Designing an antibody against the anthrax toxin regulator

The PRD domain of the anthrax toxin expression trans-acting positive regulator, from Bacillus anthracis, poses a mixed chemical problem. Its site sets oily leucines and isoleucines among charged and polar groups, so a binder must cover the former without leaving the latter short of partners.

Target sequence: PFPYINKQNITDLINKMEKILNVQMYTYSKHKLCVLFAITISRLLSGNTIDNVSGLILVNKNDDHYKTVASITSELQNSFGVTLHETEISFLALALLLSLGNSITT

Starting antibody Fv: VH: QVQLVQSGAEVKKPGASVKVSCKASGYDFTSGFINWMRQAPGQGLEWMGWIIPYYGTTTYADKFQGRVTFTLDTSISTAYMELSRLRSDDTAVYYCARLPTFVPRPDAGKWGQGTLVTVSS VL: DVVMTQSPLSLPVTLGQPASISCRSSQSLLSLGGISFLHWYLQKPGQSPQLLIYLVSRRYWGVPDRFSGSGSGTDFTLKISRVEAEDVGVYYCMQNLNGIRTFGQGTKLEIK

Predicted starting complex, target first:
Amino acid sequence: PFPYINKQNITDLINKMEKILNVQMYTYSKHKLCVLFAITISRLLSGNTIDNVSGLILVNKNDDHYKTVASITSELQNSFGVTLHETEISFLALALLLSLGNSITT
Amino acid sequence: QVQLVQSGAEVKKPGASVKVSCKASGYDFTSGFINWMRQAPGQGLEWMGWIIPYYGTTTYADKFQGRVTFTLDTSISTAYMELSRLRSDDTAVYYCARLPTFVPRPDAGKWGQGTLVTVSS
Amino acid sequence: DVVMTQSPLSLPVTLGQPASISCRSSQSLLSLGGISFLHWYLQKPGQSPQLLIYLVSRRYWGVPDRFSGSGSGTDFTLKISRVEAEDVGVYYCMQNLNGIRTFGQGTKLEIK
């Protein structure tokens, strides 16, 4: 747990991303994604940024998920006092994609 | 019921611009992406780009970059596509649609009825 | 851009018989999440396109179970187990990997 990070603010951002993509995640998947966002924010507040090396871009900048995370970046930065570079956005976009994949049933 | 209702047919001369409207109803206009496609007579579908109504963020297909602009009027739940410097090969039916980003919700497969734009001298 | 190539471009079929449409992409549509971003549309005569199959094999709401999709990587197939008169139209595959959408050329299905 991250007692100094407002979980409701992260949940609100995740709900916005669901709306932007017009998708619905299982509650369990949303909790996992919320935890991952909290870990990322905690790391950034501690000054531990992932290098902005192009070789670490895991999700293409044109990908719907990347664009969706990028769309809420300003609000995330303002809400938590952090700065997100492209590598961080790409990593969160991968997390979003994987969380959505967990709601797929065949 | 989810609906996307487009403006009526247009006849334009080469060099002019056209602006097609797409009015959404039956769902939260800020949810999902609005995509624009066109279909020339007797031809297949061609994607022009999308806009995210929630933030107004756009992506344009390379072919149309510099000639197409997507805009919104959220107060009337309407998206617009403007295509400039029209040529005769821009004659097509233009569609707005909600295309899949991932798993589509039941309301996420809707297309507008199409708008015929004819470009002739 | 990812080029989508369909075959056949014209498909005459006898009522009640199966039909199969192929779609090939110029590069793999498999995402890092293990999901292929390939979809199928039907445009009936005089109508706007309608979604049939999303994410390779999943039927959209209201689509009859005689429609099925399969494939992986670069090769995808739409099958209709028993063609009905209402299935007439042009079928398109569409991909949205990396955000850019591209359509196949279309396959016109007709009753012969």
């Amino acid at each position: 747990p991250f007692p100094y990070i407002n979980k409701q603010n992260i949940t609100d951002l995740i709900n916005k991303m669901e709306k932007i993509l017009n998708v619905q995640m299982y509650t369990y998947s949303k909790h996992k994604l919320c935890v991952l966002f909290a870990i990322t924010i905690s790391r950034l507040l501690s000054g531990n940024t992932i290098d902005n090396v192009s070789g670490l871009i895991l999700v293409n900048k044109n990908d719907d998920h990347y664009k969706t995370v990028a769309s809420i970046t300003s609000e995330l930065q303002n809400s938590f006092g952090v700065t997100l570079h492209e590598t961080e956005i790409s990593f969160l976009a991968l997390a979003l994609l994987l969380s959505l994949g967990n709601s797929i049933t065949t | 019921q989810v609906q996307l209702v487009q403006s009526g047919a247009e006849v334009k001369k080469p060099g002019a611009s056209v602006k097609v409207s797409c009015k959404a109803s039956g769902y939260d206009f800020t949810s999902g992406f609005i995509n624009w496609m066109r279909q020339a007579p007797g031809q297949g579908l061609e994607w022009m780009g999308w806009i995210i109504p929630y933030y107004g963020t756009t992506t344009y297909a390379d072919k149309f970059q510099g000639r197409v602009t997507f805009t919104l009027d959220t107060s009337i739940s309407t998206a617009y596509m403007e295509l400039s410097r029209l040529r005769s090969d821009d004659t097509a039916v233009y569609y707005c649609a909600r295309l899949p980003t991932f798993v589509p919700r039941p309301d996420a497969g809707k297309w507008g009825q199409g708008t015929l734009v004819t470009v002739s001298s | 851009d990812v080029v989508m190539t369909q075959s056949p471009l014209s498909l005459p079929v006898t009522l009640g018989q199966p039909a199969s449409i192929s779609c090939r992409s110029s590069q793999s549509l498999l995402s890092l999440g293990g999901i292929s971003f390939l979809h199928w549309y039907l445009q009936k005569p005089g109508q706007s396109p309608q979604l049939l199959i999303y994410l390779v094999s999943r039927r959209y709401w209201g689509v009859p179970d005689r429609f099925s999709g399969s494939g992986s990587g670069t090769d995808f197939t739409l099958k209709i187990s028993r063609v009905e008169a209402e299935d007439v139209g042009v079928y398109y595959c569409m991909q949205n990997l990396n955000g850019i959408r591209t359509f196949g050329q279309g396959t016109k299905l007709e009753i012969k």

Residues are numbered sequentially along each chain. Every structure and outcome here is computed rather than measured.

1. Problem: Heavy D28 forms a salt bridge with target K19, and heavy I52 rests against target I20. What follows from D to I at position 28 and I to F at position 52? Solution: A large predicted loss leaves the start as the running best. This candidate cannot be placed reliably, so its contacts are unknown. Removing the charge or crowding position 52 could be responsible.

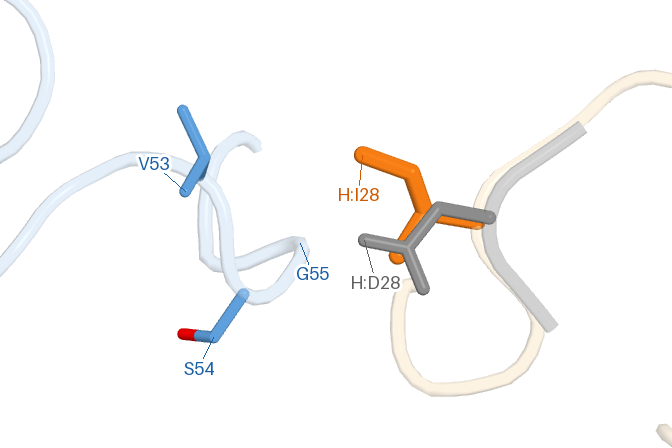
D to I at heavy position 28, with the old binder overlaid on the new pose, the old side chain gray, the new one orange and target V53, S54 and G55 blue. In every panel, a dashed line is a polar contact in that particular model; the description keeps to bonds found in a majority of the models.

2. Problem: Heavy G32 makes backbone-to-backbone hydrogen bonds with target K19 and I20. What does G to N at position 32 do? Solution: Predicted affinity is lower, and the mutation is dropped. The asparagine hydrogen-bonds to target N22, but the backbone bonds disappear and heavy Y54 leaves target K19 and I20. Glycine probably permits a closer approach.

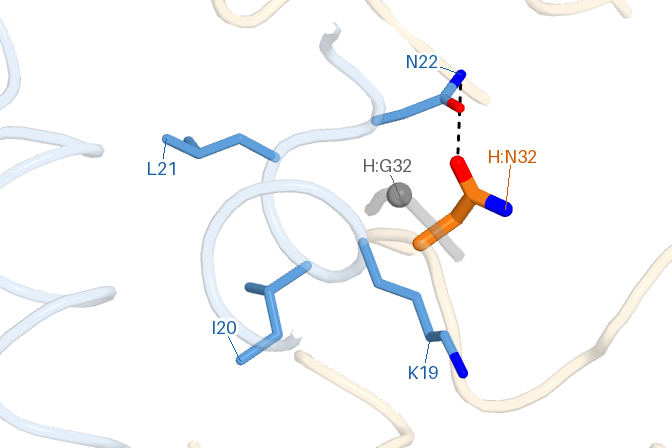
G to N at heavy position 32, with target K19, I20, L21 and N22.

3. Problem: Heavy T101 hydrogen-bonds to the backbone of target L21 and touches target D64, heavy F102 covers target L97, L100, G101 and I104, heavy R105 bonds to target N22, and light R58 meets target I104 and T105. How do T to I at heavy position 101, F to G at heavy position 102, R to N at heavy position 105 and R to K at light position 58 fare? Solution: The modelled interaction gets weaker, so none is kept. Heavy N105 still bonds to target N22, and light K58 bonds to the backbone of target I104. The threonine's hydrogen bond and the ring's broad contact are gone, both plausible costs.

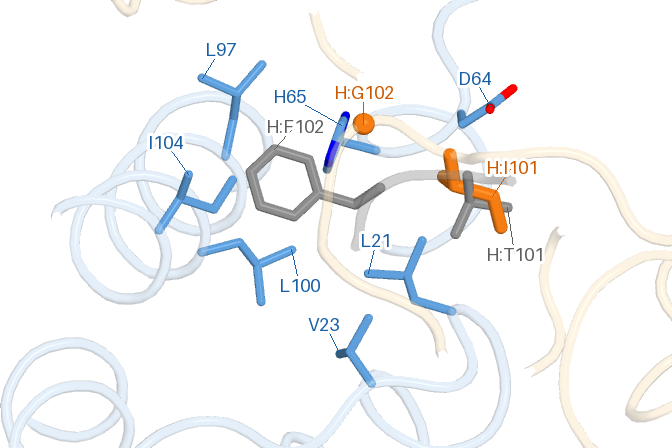
T to I at heavy position 101 and F to G at heavy position 102, with target L21, D64, L97, L100 and I104.

4. Problem: Heavy A108 grazes target N22, while light I35 lies against target I104. What comes of A to N at heavy position 108 and I to F at light position 35? Solution: A predicted gain makes this candidate the running best. Heavy N108 hydrogen-bonds to target N22, and light F35 spans target G101 and I104. The amide pairing, the wider nonpolar contact or both may help.

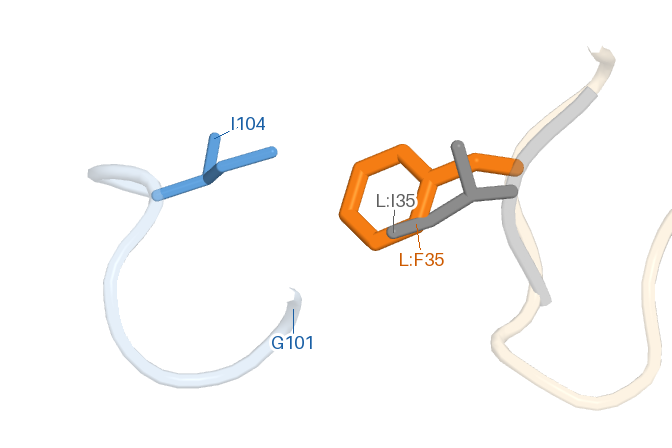
I to F at light position 35, with target G101 and I104.

5. Problem: Heavy T101 touches target L21 and D64, hydrogen-bonding to the leucine's backbone. What does T to I at position 101 do alone? Solution: Predicted affinity is lower, and the running best stands. Isoleucine touches the same residues but lacks a hydroxyl, so the missing hydrogen bond is the likely cost.

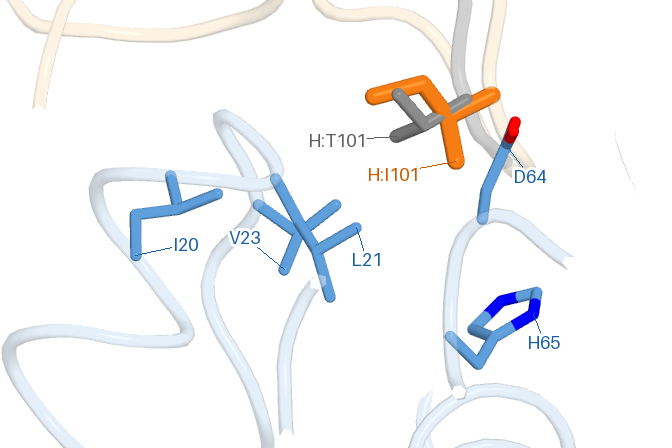
T to I at heavy position 101, with target L21, V23 and D64.

6. Problem: Heavy S31 hydrogen-bonds to target N22 and heavy T101 to target L21, while light G33 skims target L97 and L98 and light F37 contacts target H65. What happens with S to E at heavy position 31, T to L at heavy position 101, G to Y at light position 33 and F to Q at light position 37? Solution: The set brings a predicted loss and is discarded. Light Y33 adds packing and hydrogen bonds to target L97 and L98, and heavy E31 touches target K19. However, both original hydrogen bonds and the histidine contact vanish, which may outweigh these additions.

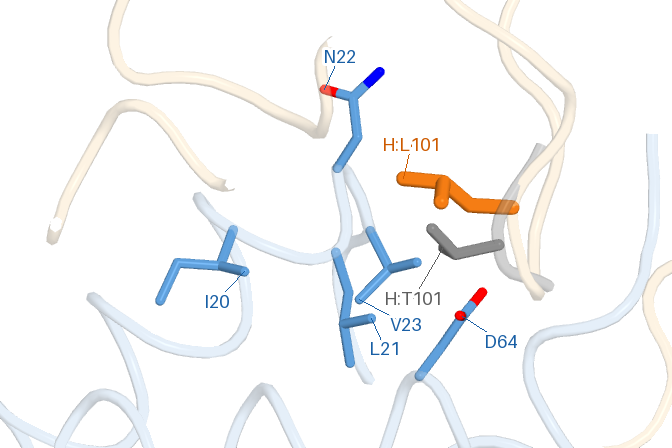
T to L at heavy position 101, with target L21, N22 and D64.

7. Problem: Heavy I52 contacts target I20, heavy T101 bonds to target L21, heavy P106 has no lasting contact, and light N96 only just reaches target D64. What results from I to Q at heavy position 52, T to I at heavy position 101, P to K at heavy position 106 and N to R at light position 96? Solution: The modelled interaction gets stronger, and all four carry forward. Light R96 forms a salt bridge with target D64, heavy Q52 bonds to the backbone of target I20, and heavy T58 and T59 gain bonds to target K67. Since heavy I101 is unfavorable alone, the other mutations probably compensate, though none is isolated.

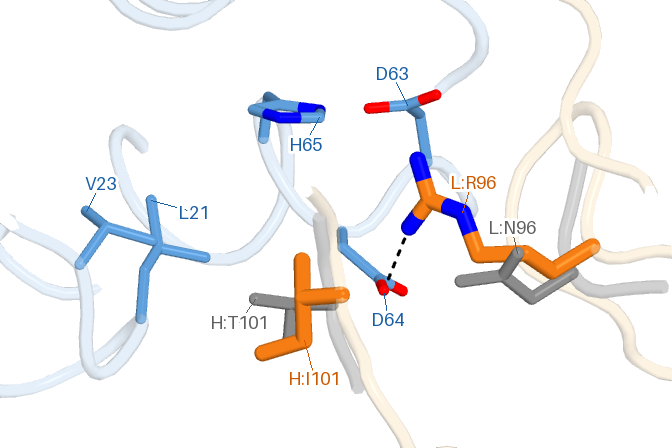
T to I at heavy position 101 and N to R at light position 96, with target L21, D63, D64 and H65.

8. Problem: Heavy G32 hydrogen-bonds to target K19 and I20, heavy Y55 to target E75 and heavy D107 to target N22, while light L97 has no regular partner. How does a candidate fare with G to N at heavy position 32, Y to F at heavy position 55, D to Y at heavy position 107 and L to V at light position 97? Solution: Predicted affinity is far lower, and it is set aside. Heavy F55 keeps its packing and light V97 brushes target D63, but of those hydrogen bonds only the one to target I20 survives. The polar losses probably add up.

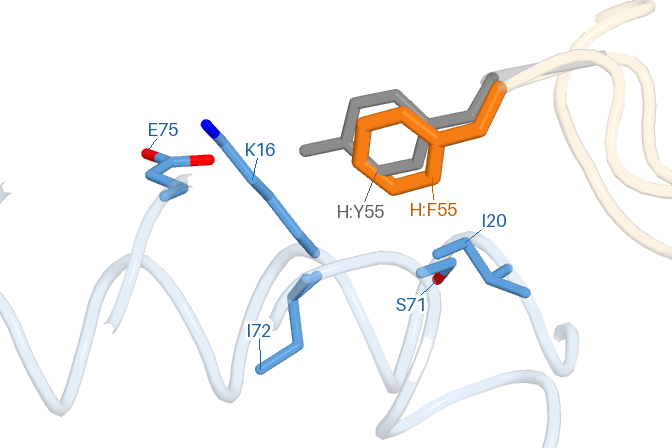
Y to F at heavy position 55, with target I20, S71, I72 and E75.

9. Problem: Heavy V103 leans on target I104. What is the effect of V to T at position 103? Solution: Predicted affinity is about the same, and valine stays. The similarly sized threonine touches target T106 instead, and contacts gained and lost elsewhere appear to balance.

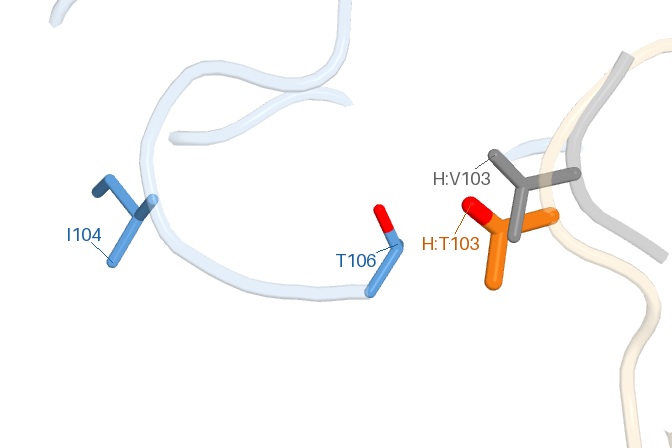
V to T at heavy position 103, with target I104 and T106.

10. Problem: Heavy T59 hydrogen-bonds to target K67, and light R58 lies against target I104. What follows from T to E at heavy position 59 and R to L at light position 58? Solution: The predicted loss is large, so neither is retained. Heavy E59 forms a salt bridge with target K67 and light L58 meets target T106, but heavy Y55 and T58 lose their bonds to target E75 and K67, respectively. The pair may disturb the surrounding fit more than a new salt bridge can repay.

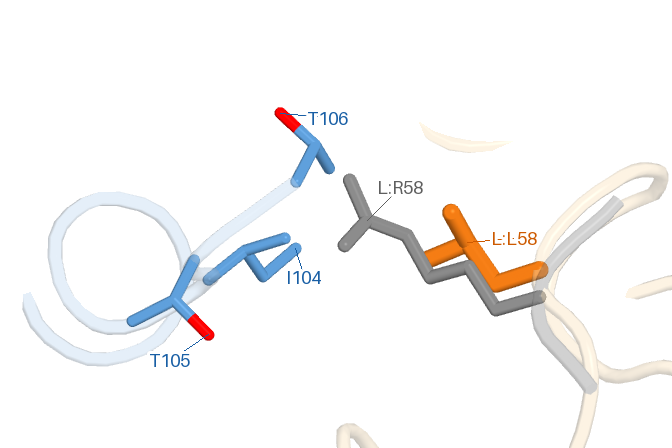
R to L at light position 58, with target I104, T105 and T106.

11. Problem: Heavy L99 makes no consistent contact with the target. What does L to G at position 99 do? Solution: Predicted affinity is slightly higher, giving a new running best. Glycine has no consistent contact either. Heavy F102 gains target V23 and light F37 regains target H65, while heavy I101 leaves target L21 and D64. The loop may settle differently, but these exchanges do not clearly explain the result.

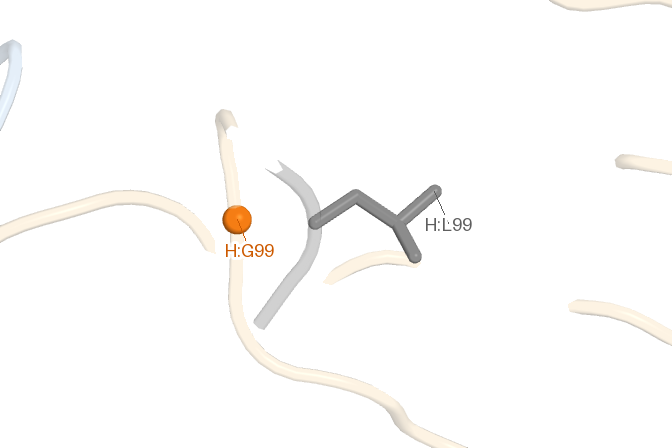
L to G at heavy position 99, with no target residue near enough to draw.

12. Problem: Heavy R105 touches target N22, and light F35 covers target L100, G101 and I104. What comes of R to Y at heavy position 105 and F to W at light position 35? Solution: The modelled interaction is essentially unchanged, and the running best stays. Both replacements keep the same partners, suggesting that these positions tolerate other large side chains.

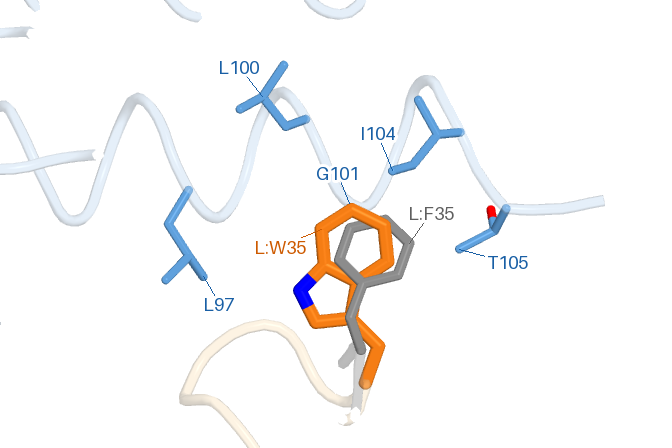
F to W at light position 35, with target L100, G101 and I104.

13. Problem: Heavy S31 hydrogen-bonds to target K19 and N22, while heavy Y55 sits against target I20, S71 and I72 and bonds to target E75. What happens with S to Q at position 31 and Y to L at position 55? Solution: The modelled interaction gets much weaker, and both are dropped. Heavy Q31 merely touches target K19, heavy L55 keeps only target I20 and S71, and heavy D28 loses its salt bridge. Disruption of this polar network is the likely cause.

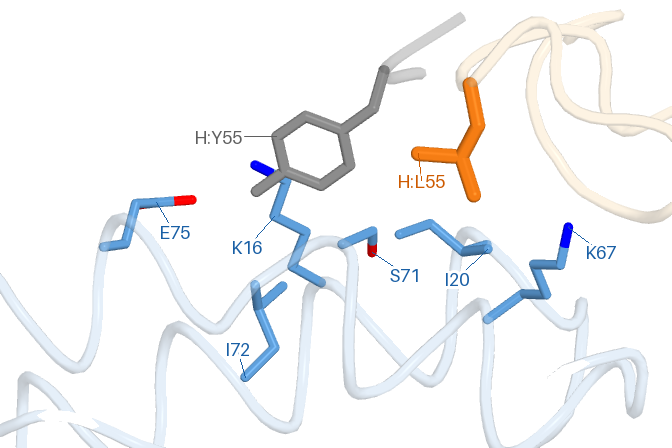
Y to L at heavy position 55, with target I20, S71, I72 and E75.

14. Problem: Heavy F102 contacts target V23, H65, L100 and I104, and light F35 covers target L100, G101 and I104. How do F to G at heavy position 102 and F to Y at light position 35 fare? Solution: There is a predicted loss, and neither carries forward. Heavy G102 and light Y35 hydrogen-bond to the backbones of target I104 and G101, respectively, but these bonds probably cannot replace the missing ring's packing.

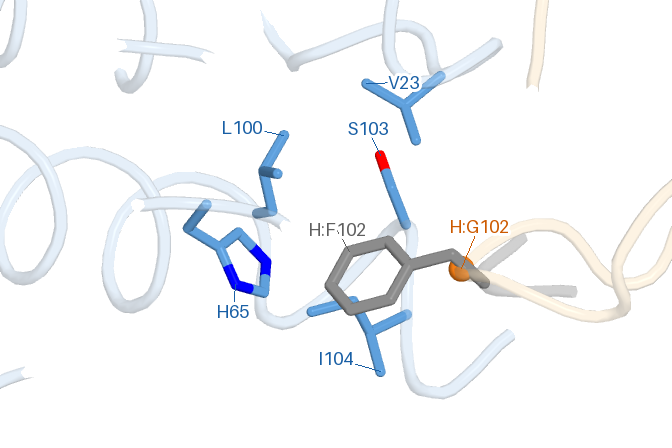
F to G at heavy position 102, with target V23, H65, L100 and I104.

The overall best is candidate 11, a large predicted gain over the start. It carries heavy Q52, G99, I101, K106 and N108, with light F35 and R96.

Final sequence: VH: QVQLVQSGAEVKKPGASVKVSCKASGYDFTSGFINWMRQAPGQGLEWMGWIQPYYGTTTYADKFQGRVTFTLDTSISTAYMELSRLRSDDTAVYYCARGPIFVPRKDNGKWGQGTLVTVSS VL: DVVMTQSPLSLPVTLGQPASISCRSSQSLLSLGGFSFLHWYLQKPGQSPQLLIYLVSRRYWGVPDRFSGSGSGTDFTLKISRVEAEDVGVYYCMQRLNGIRTFGQGTKLEIK

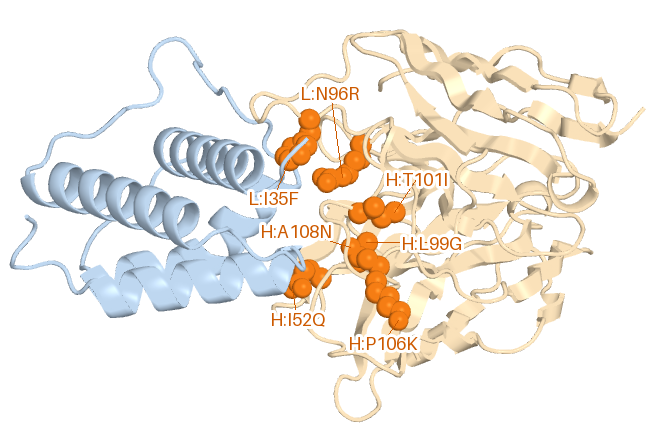
The final complex, with the target pale blue, the binder pale orange and side chains that differ from the start as orange spheres.

The predictions favor aromatic cover for the nonpolar patch around target L100 and I104, supplied by heavy F102 and light F35, where tryptophan also appears tolerated. Around target K19, I20 and N22, they favor acidic heavy D28, small heavy S31 and G32, the rings of heavy F33 and Y54, and an amide at heavy position 108. Heavy Y55 offers both a ring for target I20 and a hydroxyl for target E75. Positive light R96 and R101 pair with target D64, while heavy T58 and T59 hydrogen-bond to target K67.

The predictions disfavor asparagine at heavy position 32 and, taken alone, isoleucine at heavy position 101, even though the best design carries it. They also disfavor combinations that remove the heavy F102 ring or break the heavy Y55 hydrogen bond, even when new contacts appear elsewhere.